A nanobody against a Bacteroidota sulfotransferase family protein

The starting design was a 114-residue nanobody modelled against a sulfotransferase family protein from a Bacteroidota bacterium. Every structure and outcome here was computed, so statements about binding are a model's predictions and were never measured.

Target sequence: MNVFILSSGRTGTVTFAAACKHIKGYSVGHEQNVCLTGEDRFSYPDNHIEVDNRLSWLLGRLDSRHNSSTFYVHLTRDPKNVYESFYRRRNRFRTIVNAYHEGILMRSDAVSQDSCKDLVHTIDANIKLFLKDKEECSVTVSLENIESDFFEFIRCIGAEIDEEKALKALHTAHNSSPGNRLVALVRSYGSYVRHRILRFPTPFK

Starting nanobody: DVQLQESGGGLVQAGGSLRLSCAASGSTSSINFMGWWRQAPGKEREFVARIFPNGATKLADSVKGRFTISIDSAENTLALQMNRLKPEDTAVYYCFASADRTYWGQGTQVTVSS

In silico complex, binder last:
């Protein structure tokens, strides 16, 4: 069974992916195929968990390639906290909000909070529409309740997990410190360098 | 092809119990998971419960703690045990099986009188 984590972004995808690494019998990717096109973009091993918020823009193709043995997680966070997080990070390289503002909204001014809010509402509405008739093979996990909701997700799919290591992973990333913000900035820039300058796929971290 | 036959619906007093059954026949080895949806008159269909072959379950929040889903692999029979029934549980209950596509039963009426 393959599992796809759908999100607007800025909802704790790194935390979720880190916890998923302790699930037995599954491989875990985080934005593993984002640089690929064609069939390869949607090509994953069996029993794979993919955390990739950009798949939320590709739902029609994801659904057409996918058979009925796929599970979906809608990873959520308070929308205000999400679009404020996008706004604070608007000047980082390769942000989805800049692509949305310039490419979808066709605006040439500076990214505003209104553009960030519009992005979040659009993605969440599209995910909700996609999952409307898939409740039997989906679950919502909120960042605000990540510990309880993550283990509910595990129970829903009947997976074996190292609970102690998963809980530690959820707790470590969930309790961000000033150093964690600096590490996140360095990782974002390093991802840009690998993608734009060195032409590597974005690694899972 | 998968064929599904529901049974066990009927009229029950509020607070009572019913057990729905769904017998699967045909290409049952191709079934990925099974479950129940319901639809009340004038309402949209509502997810009720689903079970994977490994025994992992999901129940809708409206029925958690009252309903239990199970499968008898020896008989290829899905069951829904419904306890502490409320008038709001009144609906046609549809068994489904997910395989190469989703297969549906014809539905069984559950009516809960107050």
């Amino acid at each position: 069974m393959n599992v796809f984590i759908l999100s607007s972004g800025r909802t704790g995808t790194v935390t979720f992916a880190a916890a998923c690494k302790h699930i037995k019998g599954y491989s875990v990717g985080h934005e593993q195929n984002v640089c690929l096109t064609g069939e390869d973009r949607f090509s994953y091993p069996d029993n794979h968990i993919e955390v990739d918020n950009r798949l939320s823009w590709l739902l029609g193709r994801l659904d057409s390639r996918h058979n009925s043995s796929t599970f979906y997680v809608h990873l959520t966070r308070d929308p205000k906290n999400v679009y404020e997080s996008f706004y604070r990070r608007r000047n980082r390289f390769r942000t989805i909000v800049n692509a949305y503002h310039e490419g979808i909204l066709m605006r040439s001014d500076a990214v505003s909070q209104d553009s960030c809010k519009d992005l979040v509402h659009t993605i969440d509405a599209n995910i909700k529409l996609f999952l409307k008739d898939k409740e039997e093979c989906s679950v919502t996990v909120s960042l605000e309740n990540i510990e309880s909701d993550f283990f509910e997700f595990i129970r829903c799919i009947g997976a074996e997990i190292d609970e102690e290591k998963a809980l530690k992973a959820l707790h470590t990333a969930h309790n961000s410190s000033p150093g964690n913000r600096l590490v996140a900035l360095v990782r974002s820039y390093g991802s840009y360098v690998r993608h734009r300058i060195l032409r590597f796929p974005t690694p899972f971290k | 092809d998968v064929q599904l036959q529901e049974s066990g619906g009927g009229l029950v007093q509020a607070g009572g119990s019913l057990r729905l059954s769904c017998a699967a026949s045909g290409s049952t080895s191709s079934i990925n998971f099974m479950g129940w949806w319901r639809q009340a008159p004038g309402k949209e269909r509502e997810f009720v419960a689903r079970i994977f072959p490994n025994g992992a379950t999901k129940l809708a929040d409206s029925v958690k703690g009252r309903f239990t889903i199970s499968i008898d692999s020896a008989e290829n029979t899905l069951a829904l045990q419904m306890n502490r029934l409320k008038p709001e549980d009144t609906a046609v209950y549809y068994c489904f099986a997910s395989a190469d596509r989703t297969y549906w039963g014809q539905g069984t009426q559950v009516t809960v009188s107050s």

Residues are numbered sequentially along each chain, without an antibody numbering scheme. The nanobody sat mostly against target loops, using its framework as well as its three binding loops, the CDRs. Its Phe33, Trp37, Phe47, Arg50 and Phe96 surrounded target Glu136. In CDR2, Phe52 lay against target Met1 and Ile157, while Arg50, Asn54 and Lys58 made hydrogen bonds to the target backbone. Asn32 in CDR1 and the backbone of Ala99 in CDR3 each hydrogen-bonded to target Ser68.

The first candidate carried Phe33Tyr and Phe52Leu, and its predicted affinity was much higher than that of the start. Tyr33 rested on target Glu136 as the phenylalanine had, and Leu52 kept both hydrophobic partners, target Met1 and Ile157. A branched leucine may fit those aliphatic side chains better than a flat ring, but the unchanged partners did not explain the gain or assign it to either mutation. Both were carried forward in what became the best design so far.

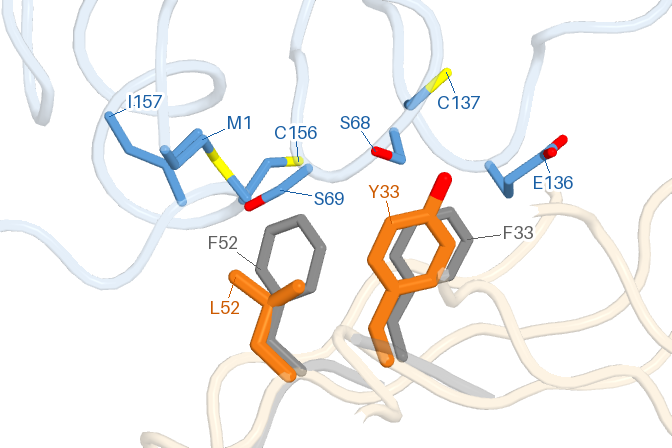
Phe33Tyr and Phe52Leu near target Met1, Glu136 and Ile157, with old side chains gray, new ones orange and target residues blue. These views use one predicted model apiece and draw its polar contacts as dashes; some don't hold up in repeat predictions, and the text doesn't count them.

Next came Asn32Tyr, Leu52Phe and Thr57Ala, a combination computed to be strongly unfavorable. Tyr32 lay against target Ser68, which the asparagine had by then only grazed. The backbone of Ala57 gained a hydrogen bond to target Arg155, and binder Ser98 gained one to target Ser68. However, Phe52 held target Ile157 without reaching Met1, and binder Asn54 lost its bond to the Ile157 backbone. Those CDR2 losses may have outweighed the additions. None of the three mutations was kept.

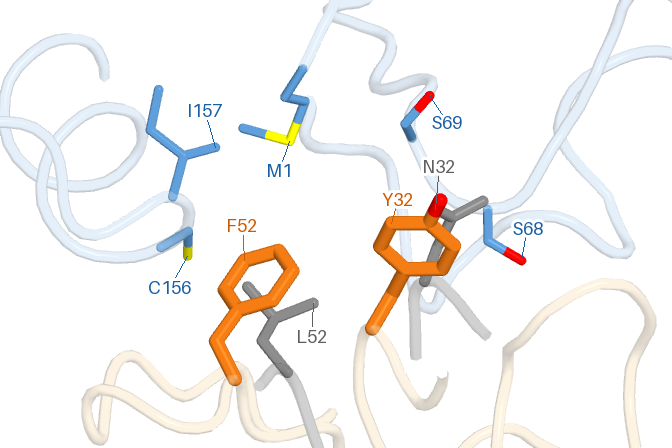
Leu52Phe and Asn32Tyr beside target Met1, Ser68, Ser69 and Ile157.

With Leu52Met and Asn54Tyr, predicted affinity fell far below that of the best design so far. Met52 only brushed target Met1 and no longer rested on Ile157. Tyr54 found no stable partner, whereas the short amide of asparagine had bonded to the backbone of target Ile157. The candidate thus gave up both a hydrophobic and a polar hold on one target residue, a plausible reason for the drop, and it was set aside.

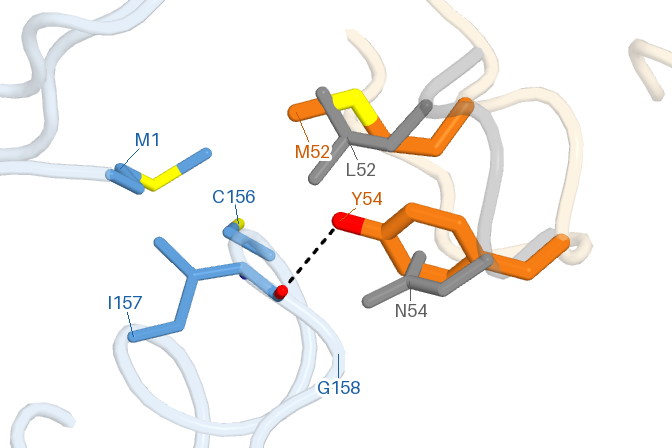
Leu52Met and Asn54Tyr near target Met1, Ile157 and Gly158.

Asn32Val, Tyr33Phe and Ala99Gln together were computed to be favorable. Val32 settled against target Ser69. Where Tyr33 had rested on target Glu136, Phe33 lay among target Met1, Ser68, Ser69, Thr70, Phe71 and Cys137. Ala99 had been only marginally in contact with target Ser68, but Gln99 formed backbone-to-backbone hydrogen bonds with both Ser68 and Ser69. Binder Ser98 and Thr102 also engaged target Ser68, although Leu52 lost target Met1 and Lys64 lost a salt bridge to target Glu152.

Phe33 had lacked this broad seat in the starting design, so its new position probably depended on the accompanying mutations. All three were carried forward in the new best design so far.

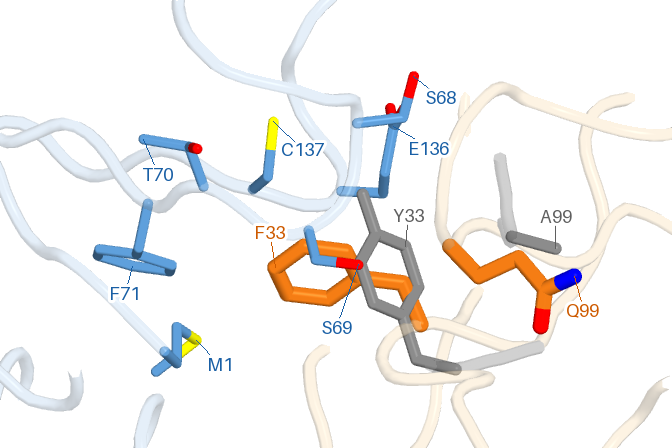
Tyr33Phe and Ala99Gln with target Met1, Ser68 to Phe71, Glu136 and Cys137.

The pairing of Arg50Gln with Asp100Phe gave a much lower predicted affinity, and the model could not place the nanobody reliably. Before the change, Arg50 had lain against target Glu136 and bonded to the backbones of Glu136 and Cys156, while Asp100 had only skimmed target Asn67 and Ser68. A shorter, neutral glutamine might be unable to span the arginine's two partners, though an exposed phenylalanine could also have hurt. Both mutations were dropped.

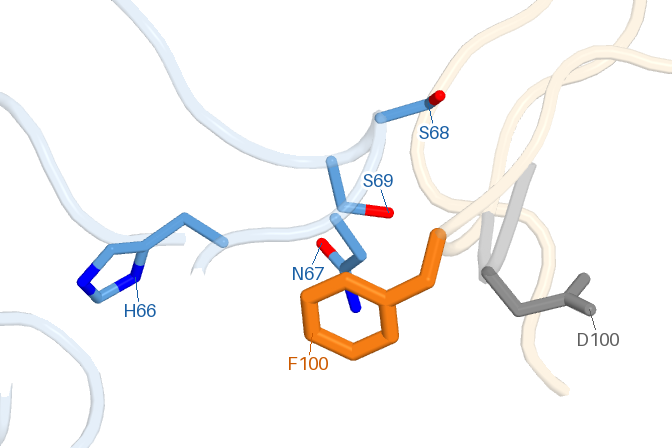
Asp100Phe near target His66 to Ser69, with the variant laid onto the earlier design's pose.

A candidate combining Ala56Ser and Gln99Ala was computed to be highly unfavorable. Binder residue 56 stayed at the fringe of target Arg155 and Gly158, its new hydroxyl finding no hydrogen bond. Ala99 lost the glutamine's bonds to target Ser68 and Ser69, and binder Phe33 came away from target Met1, Thr70 and Phe71. A new salt bridge from binder Lys58 to target Glu135 apparently did not compensate, and the candidate was discarded.

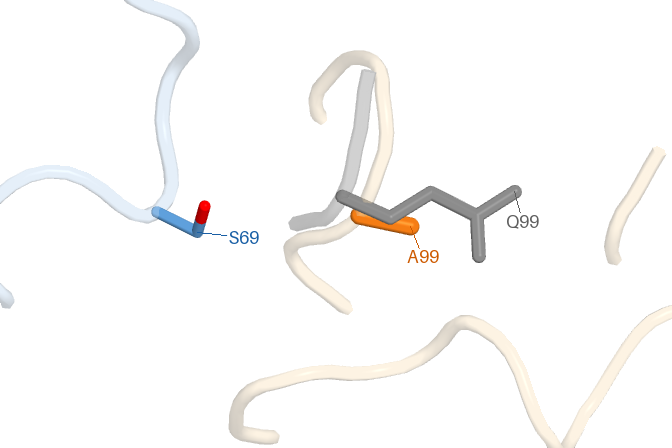
Gln99Ala beside target Ser69.

Pro53Asn was then paired with Gln99Ala, and predicted affinity was lower than for the best design so far. Neither proline nor asparagine at binder position 53 touched the target consistently. Ala99 kept a backbone hydrogen bond to target Ser68 but none to Ser69. Although binder Lys64 regained its salt bridge to target Glu152, Phe33 again lost target Met1, Thr70 and Phe71. The repetition suggested that Gln99 helped hold the ring in place. Neither mutation was retained.

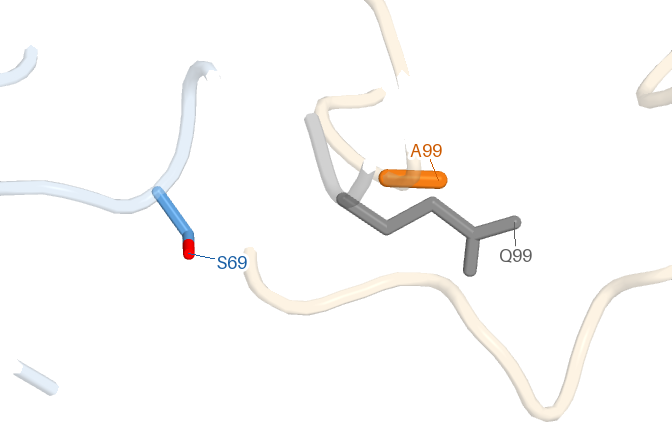
The Gln99Ala mutation next to target Ser69.

For Val32Leu with Thr57Ser, the computed effect was large and unfavorable. Leu32 touched target Ser68 as well as the valine's partner Ser69, but its neighbor Phe33 lost target Met1, Ser69 and Thr70. Ser57 lacked the backbone hydrogen bond that Thr57 now made to target Arg155. Both mutations removed a beta-branched side chain, which may have changed the local backbone shape, and both were left behind.

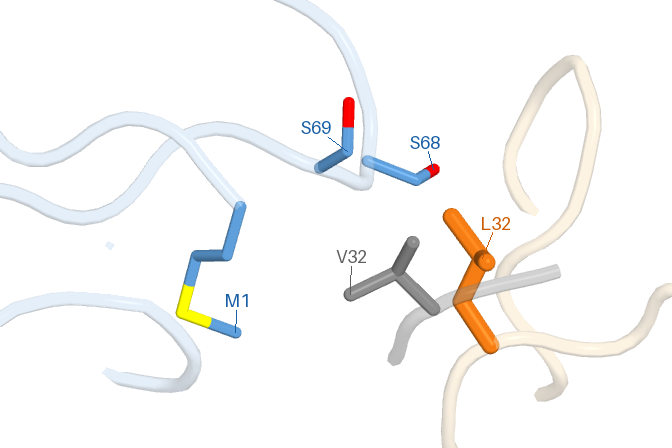
Val32Leu near target Met1, Ser68 and Ser69.

Leu52Phe and Phe96Ile lowered predicted affinity sharply and left no dependable bound arrangement to inspect. In the best design so far, Leu52 rested on target Ile157 and Phe96 on target Glu136. Phenylalanine at 52 had been compatible with a pose in earlier designs, which cast some suspicion on the loss of the ring at 96, though the two effects could not be separated. The candidate went no further.

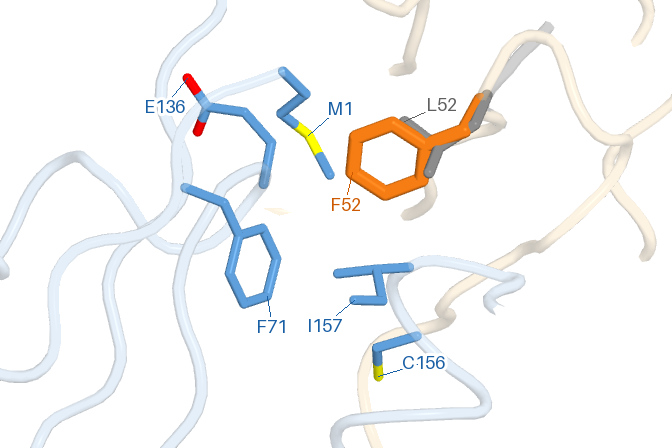
Leu52Phe near target Met1, Cys156 and Ile157, with the variant superimposed on the earlier design's pose.

Two adjacent CDR3 mutations, Ser98Ala and Gln99Ala, were computed to be unfavorable. Ala98 barely reached target Ser68, against which the serine had rested, and Ala99 kept only a backbone bond to that residue. Binder Phe33 lost target Met1, Ser68 and Ser69, again consistent with CDR1 and CDR3 supporting each other on this loop. Ser98 and Gln99 stayed in the design.

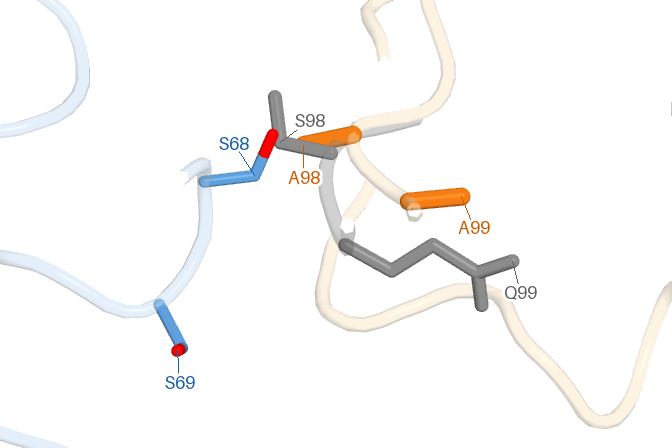
Gln99Ala and Ser98Ala beside target Ser68 and Ser69.

Predicted affinity was far lower with Phe96Ile and Gln99Arg, and no trustworthy pose emerged. The mutations replaced the ring that had lain on target Glu136 and the glutamine that had bonded to target Ser68 and Ser69. Both candidates containing Ile96 had now failed to settle, hinting that a flat aromatic face mattered there, although the charge and bulk of Arg99 may have contributed. Neither change was adopted.

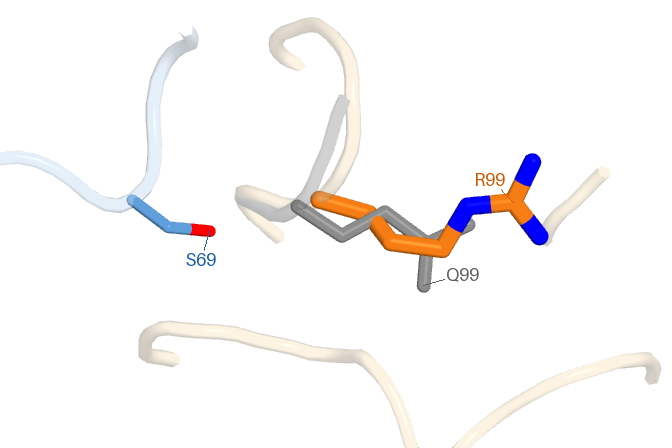
Gln99Arg near target Ser69, with the variant placed on the earlier design's pose.

Arg101His and Thr102Arg came next, and predicted affinity was higher. His101, like the arginine before it, only grazed target Ser68. Thr102 had offered a hydrogen bond to Ser68. Arg102 bonded to that serine through its backbone, formed salt bridges with target Asp133 and Glu136, bonded to the Asp133 backbone and lay along Glu136. Binder Arg45 lost its packing against target Asp133. A long, positive side chain suits two neighboring carboxylates, so Arg102 was the likelier source of the gain, though it was not tested alone. This became the best design so far, with both mutations.

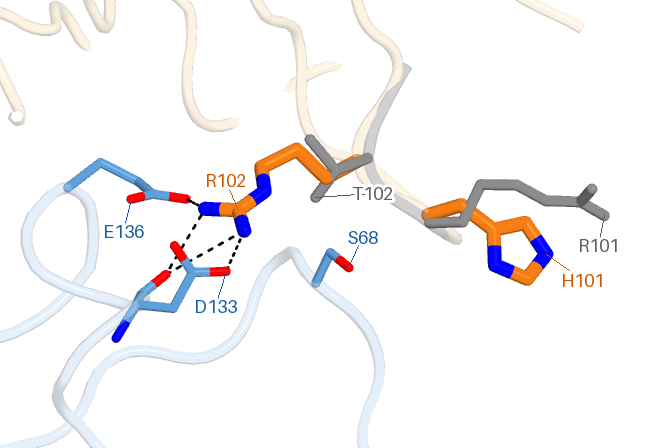
Thr102Arg and Arg101His with target Ser68, Asp133 and Glu136.

Applying Gln99Ala and Arg102Thr to that design was computed to be very unfavorable. Thr102 made no lasting contact, so the salt bridges to target Asp133 and Glu136 disappeared, and Ala99 bonded only to target Ser68. The nanobody shifted: Val32 moved from target Ser69 to Ser68, and Phe33 left target Met1 and Ser69 for Glu136. Removing two CDR3 anchors at once probably allowed the slip, and the candidate was not kept.

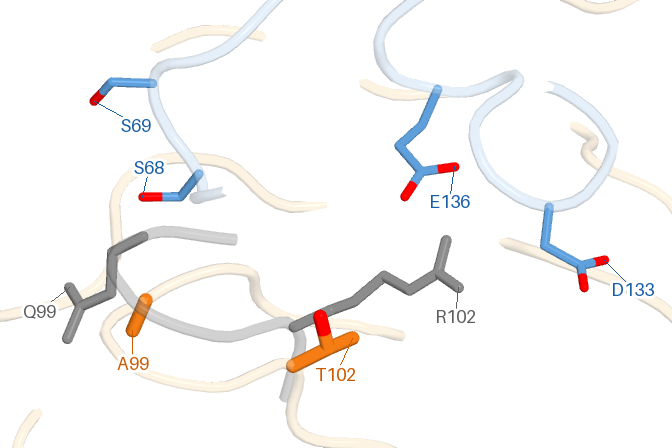
Arg102Thr and Gln99Ala near target Ser68, Ser69, Asp133 and Glu136.

Lys58Leu with Phe96Val reduced predicted affinity. Lys58 had bonded to the backbones of target Glu135 and Ser138 and rested on Cys156. Leucine, which has no side-chain donor, simply lay against target Glu136. The smaller Val96 no longer reached Glu136, and binder Phe33 moved toward that residue, leaving target Met1, Ser69 and Thr70. Either mutation could account for the decline, and both were rejected.

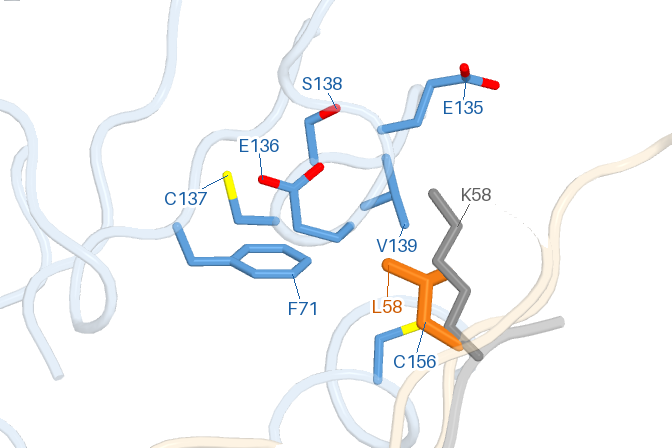
Lys58Leu among target Glu135, Glu136, Ser138 and Cys156.

Ala56Gly and Thr57Ile were computed to be unfavorable. Gly56 remained at the edge of target Arg155 to Gly158, as alanine had, while Ile57 lost the backbone hydrogen bond to target Arg155. Binder Asn54 gained packing on target Gly158, but Gln99 lost its backbone pairing with target Ser68. The contacts did not explain how the effect reached CDR3. These mutations were not carried forward.

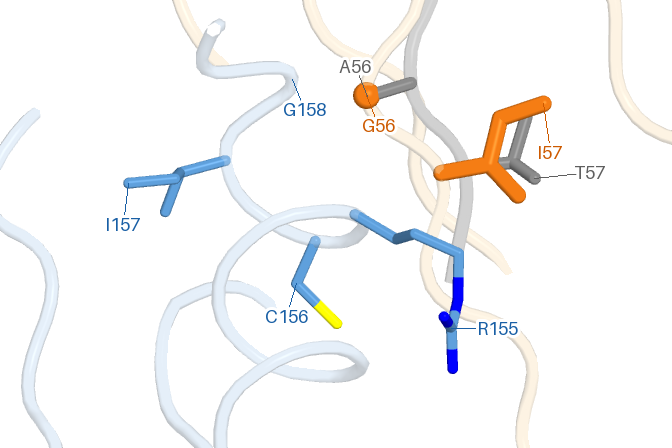
Ala56Gly and Thr57Ile beside target Arg155 to Gly158.

The best design overall was the one that introduced His101 and Arg102. It differed from the start by Asn32Val, Phe52Leu, Ala99Gln, Arg101His and Thr102Arg, and had a much higher predicted affinity and a confidently modelled interface.

Final nanobody: DVQLQESGGGLVQAGGSLRLSCAASGSTSSIVFMGWWRQAPGKEREFVARILPNGATKLADSVKGRFTISIDSAENTLALQMNRLKPEDTAVYYCFASQDHRYWGQGTQVTVSS

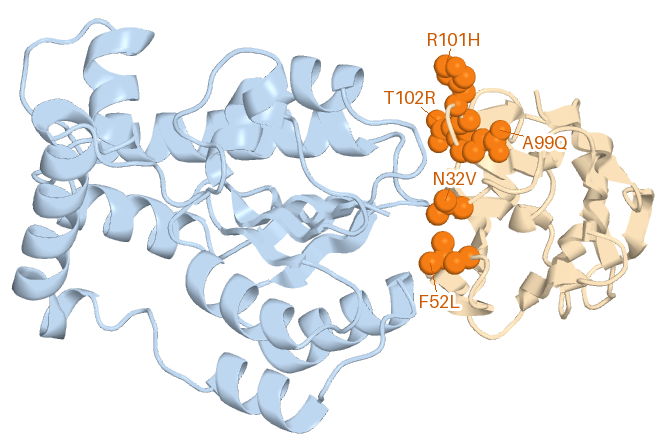
The whole final complex, with the target pale blue, the binder pale orange and side chains that differ from the start as orange spheres.

The predictions favor a binder that holds three parts of this target together, with the caveat that mutations were always tested in groups. Around acidic target Asp133 and Glu136, they favor aromatic side chains at binder positions 37, 47 and 96 and positive ones at 45, 50 and 102, with Lys58 bonding to the nearby backbone and Glu44 pairing with target Lys132. At the target's Ser68 and Ser69 loop, they favor a compact Val32 and polar Ser98 and Gln99, with Phe33 seated among target Met1, Phe71 and Cys137. Along target Arg155 to Gly158, they favor Leu52 for packing, and Asn54 and Thr57 for hydrogen bonds involving the backbone. They argue against aliphatic replacements for Phe96, alanine or arginine at 99, larger residues at 32, 52 or 54, and removing the positive charges at 50, 58 or 102.